Scientist: The target is a DUF3465 domain-containing protein from Pseudomonadota: MMSSRFPALMLAGLTGLAASCLSSPAQARWGWKQEAPAASSMPATCNNQDFLNKQQDYENGGAKGDTPVHICGTVRAVSAKARHTRSGWHGYFYVTVAPNISIRIVTNLDEMHTPSWPWVNKGDQVEVVGRYYYDSYRKQGIDWTHRGTGKSWPIPGSVTVNGTKYD

The starting design is an 87-residue minibinder: QEEEEEEELMREILRKFIEDMEEFIEAVRSNKSTKTLRKKLRQLLQRADEFILQMGGNPSIDEEVDLMLDAFEKRLMSLIKRKEEEQ

Predicted structure:
């Protein structure tokens, strides 16, 4: 079992190369309250360019809140196991949407009708409808990939894997 | 047991992460545009998170790595923002 060695090695590399050089001022941030999105703002078919434009706006600080997206691409990475959170069991994977650009997909397995995790694998072709969220480069992804909706999110999502839809 | 295959996968993922880190550092040293730096930073951080996701792990170790990567992201982003303000 070698898992503890790899995290330490990665941390040492990251810290030794960059972190010792600078300190940064803290800055207060305010959140924006976003109205529930209109269904018409989600592309009816896969549109990776729409997602990439949205991602750029959020990463540059020009947009806040959550927005509907519809992407497709190749699965790049899959979580080895489902993970339990306060909101239920989740499966995670990354989808390549453009050269060298991937995005995390968050599936709430308790809200979906799916086989046992994993039901996606590296190399699969997927189509994802869901809610794009952005807090930072590391804390961004597409969730709400299931049929159920709520007051705060009225757009059903899904994951289609090699032509088989899960929602 | 698939320990050898798992180790090879981990080495390949780590190699790709190191390459992304080297590319980011070279972009900084070469005084590349902040647009380029943001792109390289995104790539670096996505690889790190993909690496952690695939390892499956000890929750306490994963939490420590997450905190360290959060701190690392904040420092590098502050560098980029400072450079943008000087333009």
């Amino acid at each position: 079992m070698m898992s503890s060695r790899f995290p330490a090695l990665m941390l040492a590399g990251l810290t030794g190369l960059a972190a010792s050089c600078l300190s940064s001022p803290a800055q207060a941030r305010w959140g924006w309250k976003q109205e529930a999105p209109a269904a018409s703002s989600m592309p009816a078919t896969c549109n990776n360019q729409d997602f990439l434009n949205k991602q750029q706006d959020y990463e540059n600080g020009g947009a806040k809140g959550d927005t509907p997206v519809h992407i497709c691409g190749t699965v790049r990475a899959v979580s080895a196991k489902a993970r339990h959170t306060r909101s239920g069991w989740h499966g995670y994977f990354y989808v390549t949407v453009a050269p060298n650009i991937s995005i995390r997909i968050v599936t709430n397995l308790d809200e979906m009708h799916t086989p046992s995790w994993p039901w996606v694998n590296k190399g699969d072709q997927v189509e994802v409808v869901g809610r794009y969220y952005y807090d930072s480069y590391r804390k961004q992804g597409i969730d709400w990939t299931h049929r159920g909706t709520g007051k705060s999110w009225p757009i059903p999502g899904s994951v289609t894997v090699n032509g088989t839809k899960y929602d | 047991q698939e320990e050898e295959e798992e180790e090879e996968l981990m080495r390949e993922i780590l190699r790709k992460f190191i390459e992304d880190m080297e590319e980011f550092i070279e972009a900084v040293r070469s005084n590349k545009s902040t647009k380029t730096l943001r792109k390289k930073l995104r790539q670096l951080l996505q690889r790190a998170d993909e690496f952690i996701l695939q390892m499956g792990g000890n929750p306490s170790i994963d939490e420590e790595v997450d905190l360290m990567l959060d701190a690392f992201e904040k420092r590098l982003m502050s560098l980029i923002k400072r450079k943008e303000e000087e333009q």

Where do they meet?

Colleague: Binder helix 2 lies across target strands bearing Arg76, Tyr94 and Ser102. Helices 2 and 3 flank target Tyr137 and Arg138, and several hydrophobic binder residues touch the target's N-terminal stretch. Every structure and outcome here is predicted, with no input from binding measurements.

Scientist: Call the best design so far the parent. What does p.Asp66His + p.Phe72Thr do?

Colleague: This candidate is more likely to bind, by the model, and becomes the parent. On binder helix 3, Asp66 forms salt bridges with target Arg138 and Lys139, whereas His66 hydrogen-bonds to Arg138. Binder Phe72 rests against target Leu14 and Ala18, while Thr72 has no consistent partner. The pose shifts, and these contacts alone don't explain the gain.

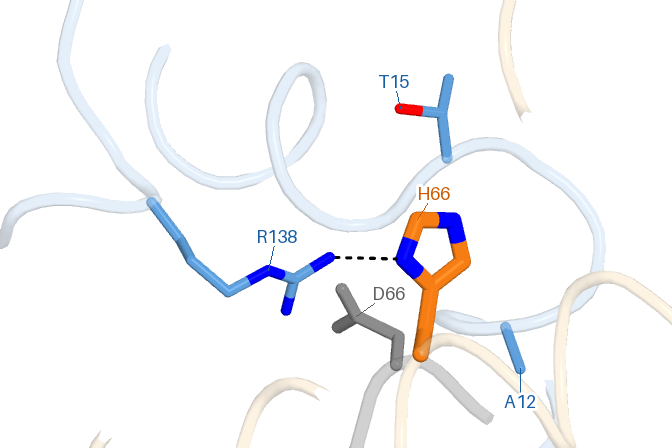
The p.Asp66His edit, old side chain gray and new orange, with target Ala12, Thr15 and Arg138 in blue. Here and below, any dashes link polar atoms that lie close in one sampled model; the text goes by what most predictions agree on, which may be fewer bonds.

Scientist: What about p.Arg47Gln + p.Gln54Leu + p.Glu73Ser?

Colleague: It is strongly disfavored by the calculation, and no reliable pose emerges. The edits remove a like-charge pairing with target Arg76, but also alter a contact with target Ala77. Serine is probably too short to replace binder Glu73's hydrogen bond to the target Tyr137 backbone, though the effects can't be separated.

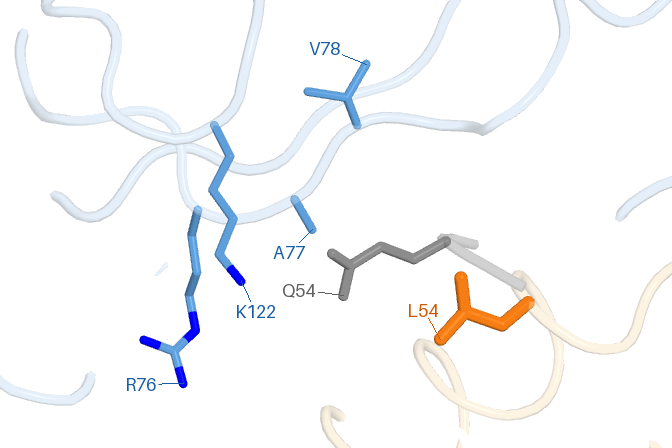
The p.Gln54Leu edit with target Arg76, Ala77 and Val78.

Scientist: And p.Arg42His + p.Met77Phe?

Colleague: That is computed to be highly unfavorable, leaving the binder's placement uncertain. Binder Arg42 forms a salt bridge with target Glu59, and both original residues touch target Tyr137. A shorter, mostly neutral histidine would probably lose the bridge, and a rigid phenylalanine may crowd the tyrosine.

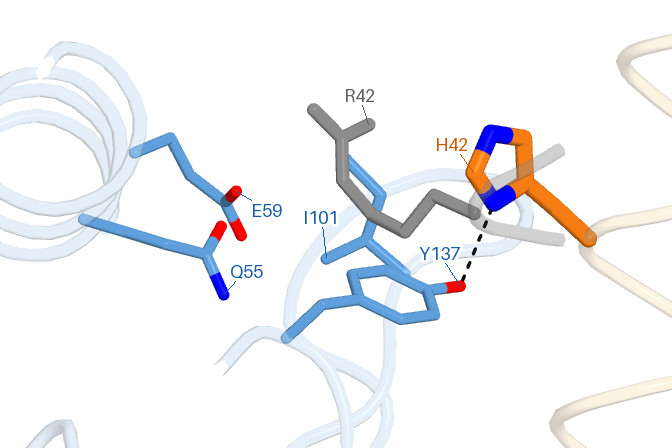
The p.Arg42His edit with target Gln55, Glu59, Ile101 and Tyr137.

Scientist: How does p.Ile52Tyr + p.Leu53Ile fare?

Colleague: By the model, it is far less likely to bind and has no dependable pose. Near the end of binder helix 2, Ile52 grazes target Arg83, while Leu53 nestles among target Val78, Ser79, Tyr92 and Tyr94. Either the added ring or the changed branching could disturb that fit.

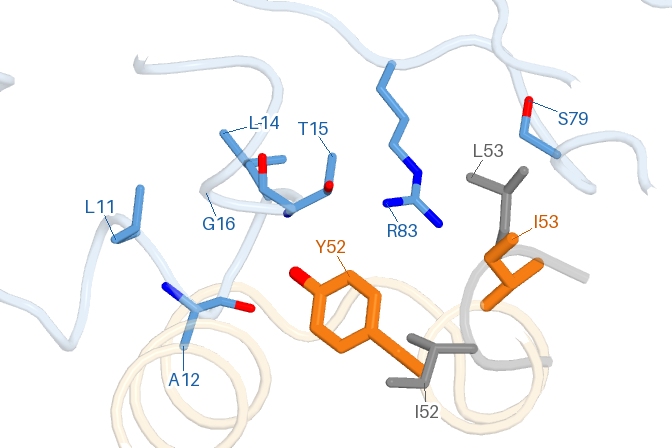
The p.Ile52Tyr + p.Leu53Ile edits with target residues including Leu14, Ser79 and Arg83.

Scientist: What comes of p.Arg38Tyr + p.Gln54Arg + p.Leu67Ile?

Colleague: The calculation strongly disfavors it and cannot place it with confidence. In the parent, binder Arg38 hydrogen-bonds to target Tyr137, binder Gln54 touches target Ala77, and binder Leu67 has no regular partner. Losing that bond or adding positive charge near target Arg76 could be responsible.

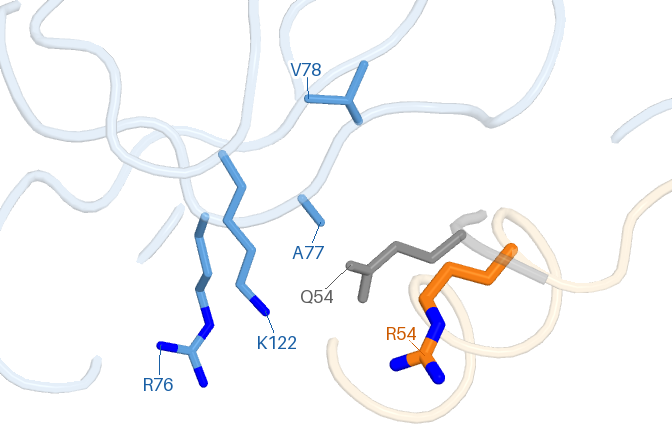
The p.Gln54Arg edit with target Arg76, Ala77 and Lys122.

Scientist: And p.Arg42Glu + p.Glu63Leu?

Colleague: This pair is computed to be very unfavorable, with no trustworthy complex. Binder Glu63 has no stable contact to lose. Reversing binder Arg42's charge, however, would plausibly turn its attraction to target Glu59 into repulsion.

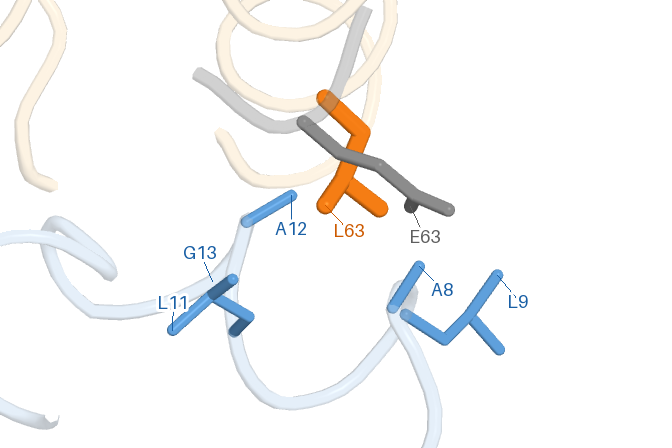
The p.Glu63Leu edit with target Ala8, Leu9, Leu11 and Ala12.

Scientist: What does p.Gln43Leu + p.Leu53Asp do?

Colleague: It is less likely to bind, by the model. Binder position 43 only brushes target Asn100 either way. In a shifted pose, binder Asp53 gains salt bridges with target Arg83 and Arg104 and hydrogen bonds to Ala80 and Tyr94, but lacks leucine's packing against target Val78 and Tyr92. Binder Leu45 also leaves target Tyr137. The new polar contacts may not repay the cost of partly burying a charge.

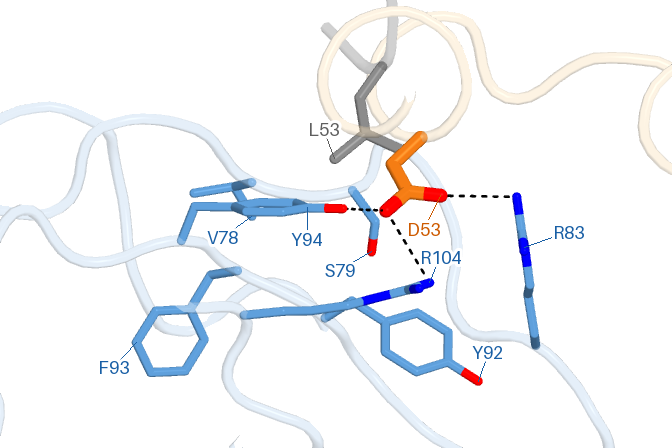
The p.Leu53Asp edit with target Val78, Arg83, Tyr92, Tyr94 and Arg104.

Scientist: How about p.Arg38Asn + p.Pro59Glu?

Colleague: It is heavily disfavored by the calculation, and its pose is unresolved. Asparagine may not reach target Tyr137 as binder Arg38 does. Binder Pro59 makes no lasting target contact, though replacing it could alter the start of helix 3.

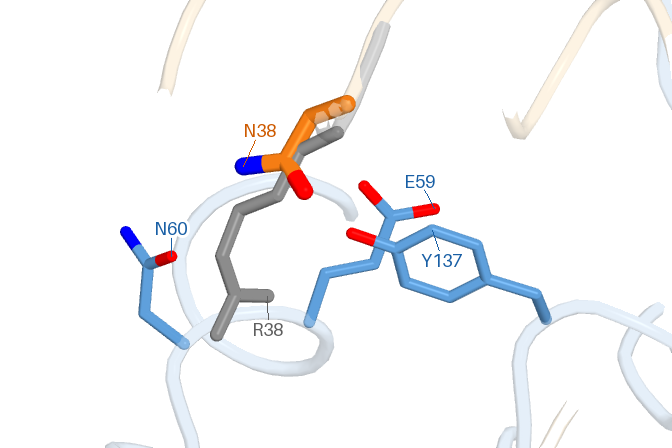
The p.Arg38Asn edit with target Glu59, Asn60 and Tyr137.

Scientist: And p.Leu41Met + p.Arg47His + p.Met77Trp?

Colleague: The model makes this candidate much less likely to bind and finds no convincing arrangement. Binder Leu41 and Met77 both lean on target Tyr137. Reshaping that enclosure, particularly with bulky tryptophan, may outweigh any relief of repulsion between binder Arg47 and target Arg76.

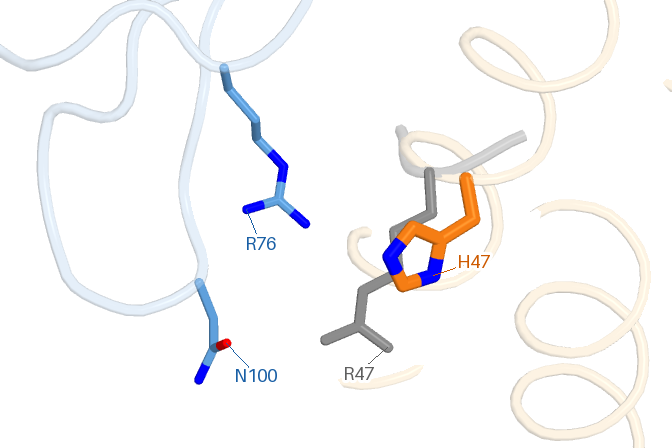
The p.Arg47His edit with target Arg76 and Asn100.

Scientist: What happens with p.Gln46Arg + p.Glu73Asp?

Colleague: It is computed to be strongly unfavorable, without a reliable pose. Binder Gln46 hydrogen-bonds to both backbone and side chain of target Ser102, where arginine may be too large. Aspartate keeps binder Glu73's charge but may fall short of the target Tyr137 backbone.

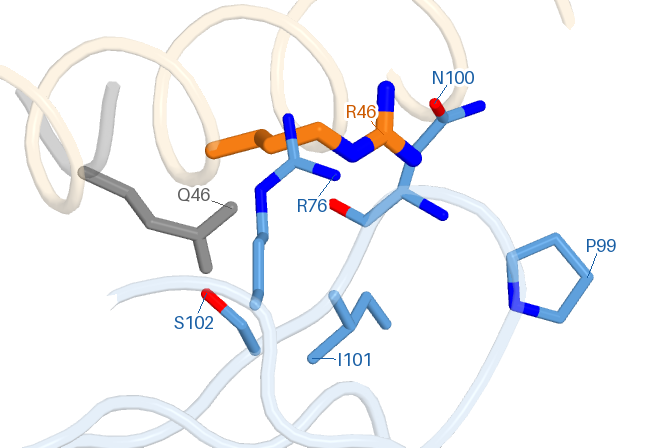
The p.Gln46Arg edit with target Arg76, Ile101 and Ser102.

Scientist: What about p.Glu50Tyr + p.Glu63Gln?

Colleague: The calculation disfavors it by a wide margin. Binder Tyr50 retains glutamate's contacts with target Arg76, Ala77, Tyr94 and Ser102, except for the Arg76 salt bridge. Binder position 63 stays unengaged. As the pose moves, binder Gln46 loses a hydrogen bond to target Ser102, and binder Gln54 leaves target Ala77. The ring may be awkward to accommodate.

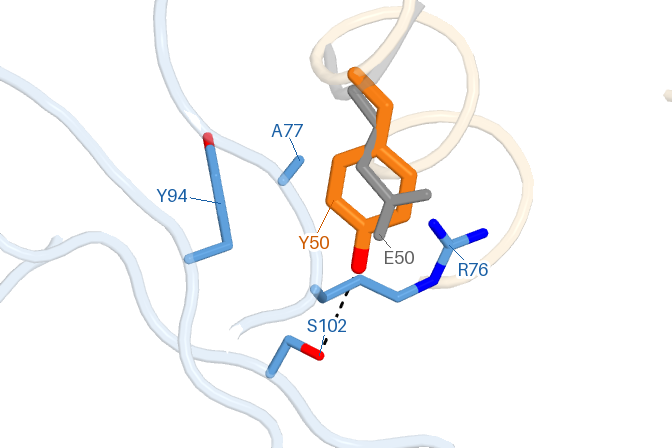
The p.Glu50Tyr edit with target Arg76, Ala77, Tyr94 and Ser102.

Scientist: And p.Glu50Ile + p.Asp62Glu + p.Met77Val?

Colleague: This candidate is favored by the calculation, so all three edits carry forward. Binder Ile50 sits against target Arg76, Ala77 and Tyr94 without glutamate's salt bridge or hydrogen bond, suggesting that compact nonpolar packing suffices. The longer binder Glu62 gains a salt bridge with target Arg83, and binder Val77 still touches target Tyr137. The pose shifts too, and no single edit can be credited.

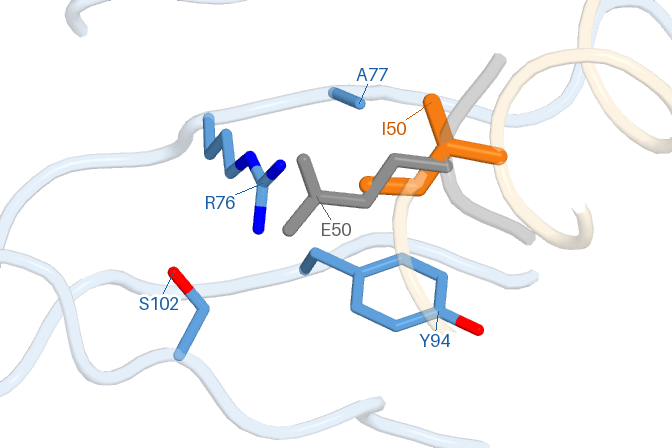
The p.Glu50Ile edit with target Arg76, Ala77, Tyr94 and Ser102.

Scientist: On that parent, what does p.Arg42Gly + p.Glu73Val do?

Colleague: It is far less likely to bind, by the model, and its position is unclear. Glycine cannot form binder Arg42's bridge to target Glu59 and may loosen the helix. Valine's side chain cannot supply binder Glu73's hydrogen bonds to target Ser136 and the backbone of Tyr137 and Arg138.

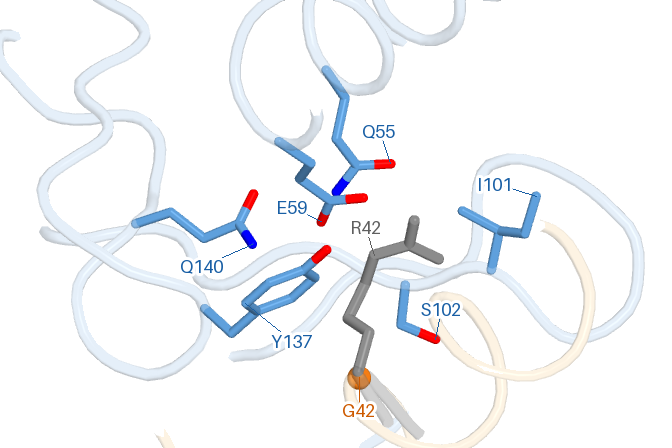
The p.Arg42Gly edit with target Gln55, Glu59 and Tyr137.

Scientist: How does p.Ile50Lys + p.Leu69Ile + p.Glu73Asp fare?

Colleague: The combination is computed to be very unfavorable, yielding no credible pose. Lysine would put positive charge beside target Arg76. Binder Leu69 and Glu73 both press against target Arg138, so different branching and shorter reach could also hurt.

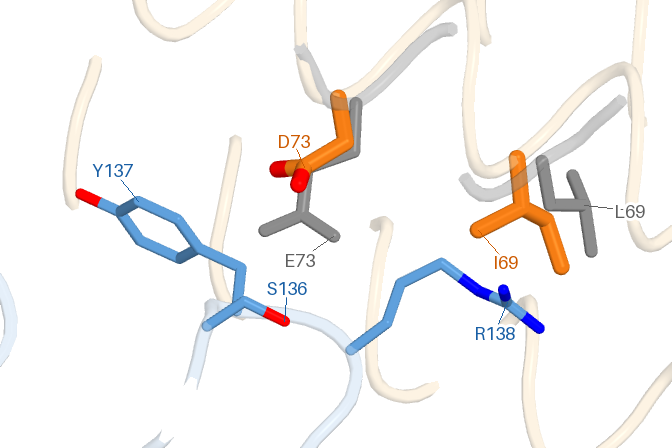
The p.Leu69Ile + p.Glu73Asp edits with target Ser136, Tyr137 and Arg138.

Scientist: And p.Leu41Ile + p.Leu45Gln?

Colleague: That is strongly disfavored by the calculation, with no secure placement. These helix 2 leucines lie against target Tyr137 and Arg138, respectively. Branching nearer the backbone or introducing a polar amide may spoil the packing around the ring and the arginine's aliphatic stem.

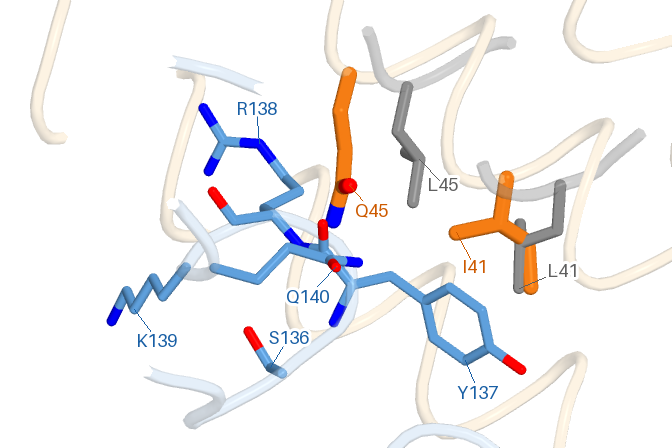
The p.Leu41Ile + p.Leu45Gln edits with target Tyr137, Arg138 and Gln140.

Scientist: What about p.Leu53Ile + p.Met55Ser?

Colleague: It is computed to be favorable and becomes the parent. Binder Ile53 keeps contact with target Ser79 and a backbone hydrogen bond to Ala80, trades target Tyr92 for Tyr94, and bonds through its backbone to target Arg83. In the binder's loop, Ser55 skims target Ala80 and Arg83, where methionine has no persistent contact. The shifted pose also returns binder Arg42 and Leu45 to target Tyr137. Isoleucine is therefore tolerated here, although either edit could supply the gain.

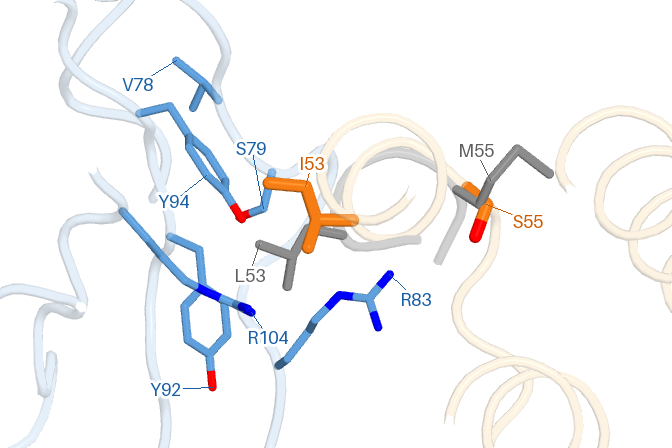
The p.Leu53Ile + p.Met55Ser edits with target Ser79, Arg83, Tyr92 and Tyr94.

Scientist: And p.Arg47Glu + p.Ile52Tyr?

Colleague: By the model, it is much less likely to bind. Binder Glu47 gains a salt bridge with target Arg76, and binder Tyr52 packs against and hydrogen-bonds to target Arg83, replacing isoleucine's backbone bond. But the pose moves, costing binder Gln46 its bond to target Arg76 and its packing against Ser102, while binder Arg42 leaves target Tyr137. Those losses may outweigh the gains, which include binder Asp49 reaching target Tyr94 and Arg104. Both candidates with Tyr52 fare badly, though neither isolates it.

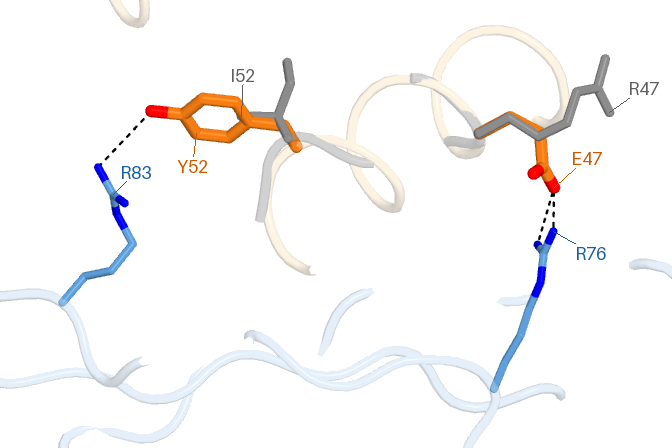
The p.Arg47Glu + p.Ile52Tyr edits with target Arg76 and Arg83.

Scientist: Which design is best overall?

Colleague: The one carrying p.Glu50Ile + p.Leu53Ile + p.Met55Ser + p.Asp62Glu + p.Asp66His + p.Phe72Thr + p.Met77Val. By the model, it is far more likely to bind than the start, and its interface is confidently predicted. Its sequence is: QEEEEEEELMREILRKFIEDMEEFIEAVRSNKSTKTLRKKLRQLLQRADIFIIQSGGNPSIEEEVHLMLDATEKRLVSLIKRKEEEQ

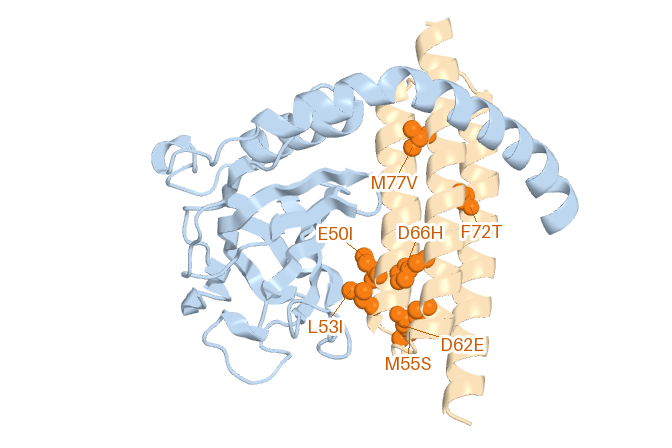
The whole final complex, target pale blue and binder pale orange, with side chains that differ from the start as orange spheres.

Scientist: So what does this target want from a binder?

Colleague: The predictions favor enclosing target Tyr137 and Arg138 with aliphatic side chains, here binder Leu41, Leu45, Leu69 and Val77. Binder Glu73 reaches that segment's backbone, while binder Asp49, His66 and Asp70 provide polar partners for target Arg138. Long, positive side chains suit binder positions 38 and 42, facing target Glu59 and Tyr137.

Along the target's strands, the predictions favor a hydrogen-bonding glutamine at binder position 46 and compact hydrophobic residues at 50 and 53, with binder Glu62 reaching target Arg83.

Because the edits come in groups, the cautions are inferences. On the binder, the predictions argue against replacing Arg38 or Arg42, shortening Glu73, putting large aromatic rings at 50, 52 or 77, and introducing lysine at 50 or aspartate at 53. They favor preserving the existing packing over adding salt bridges at its expense.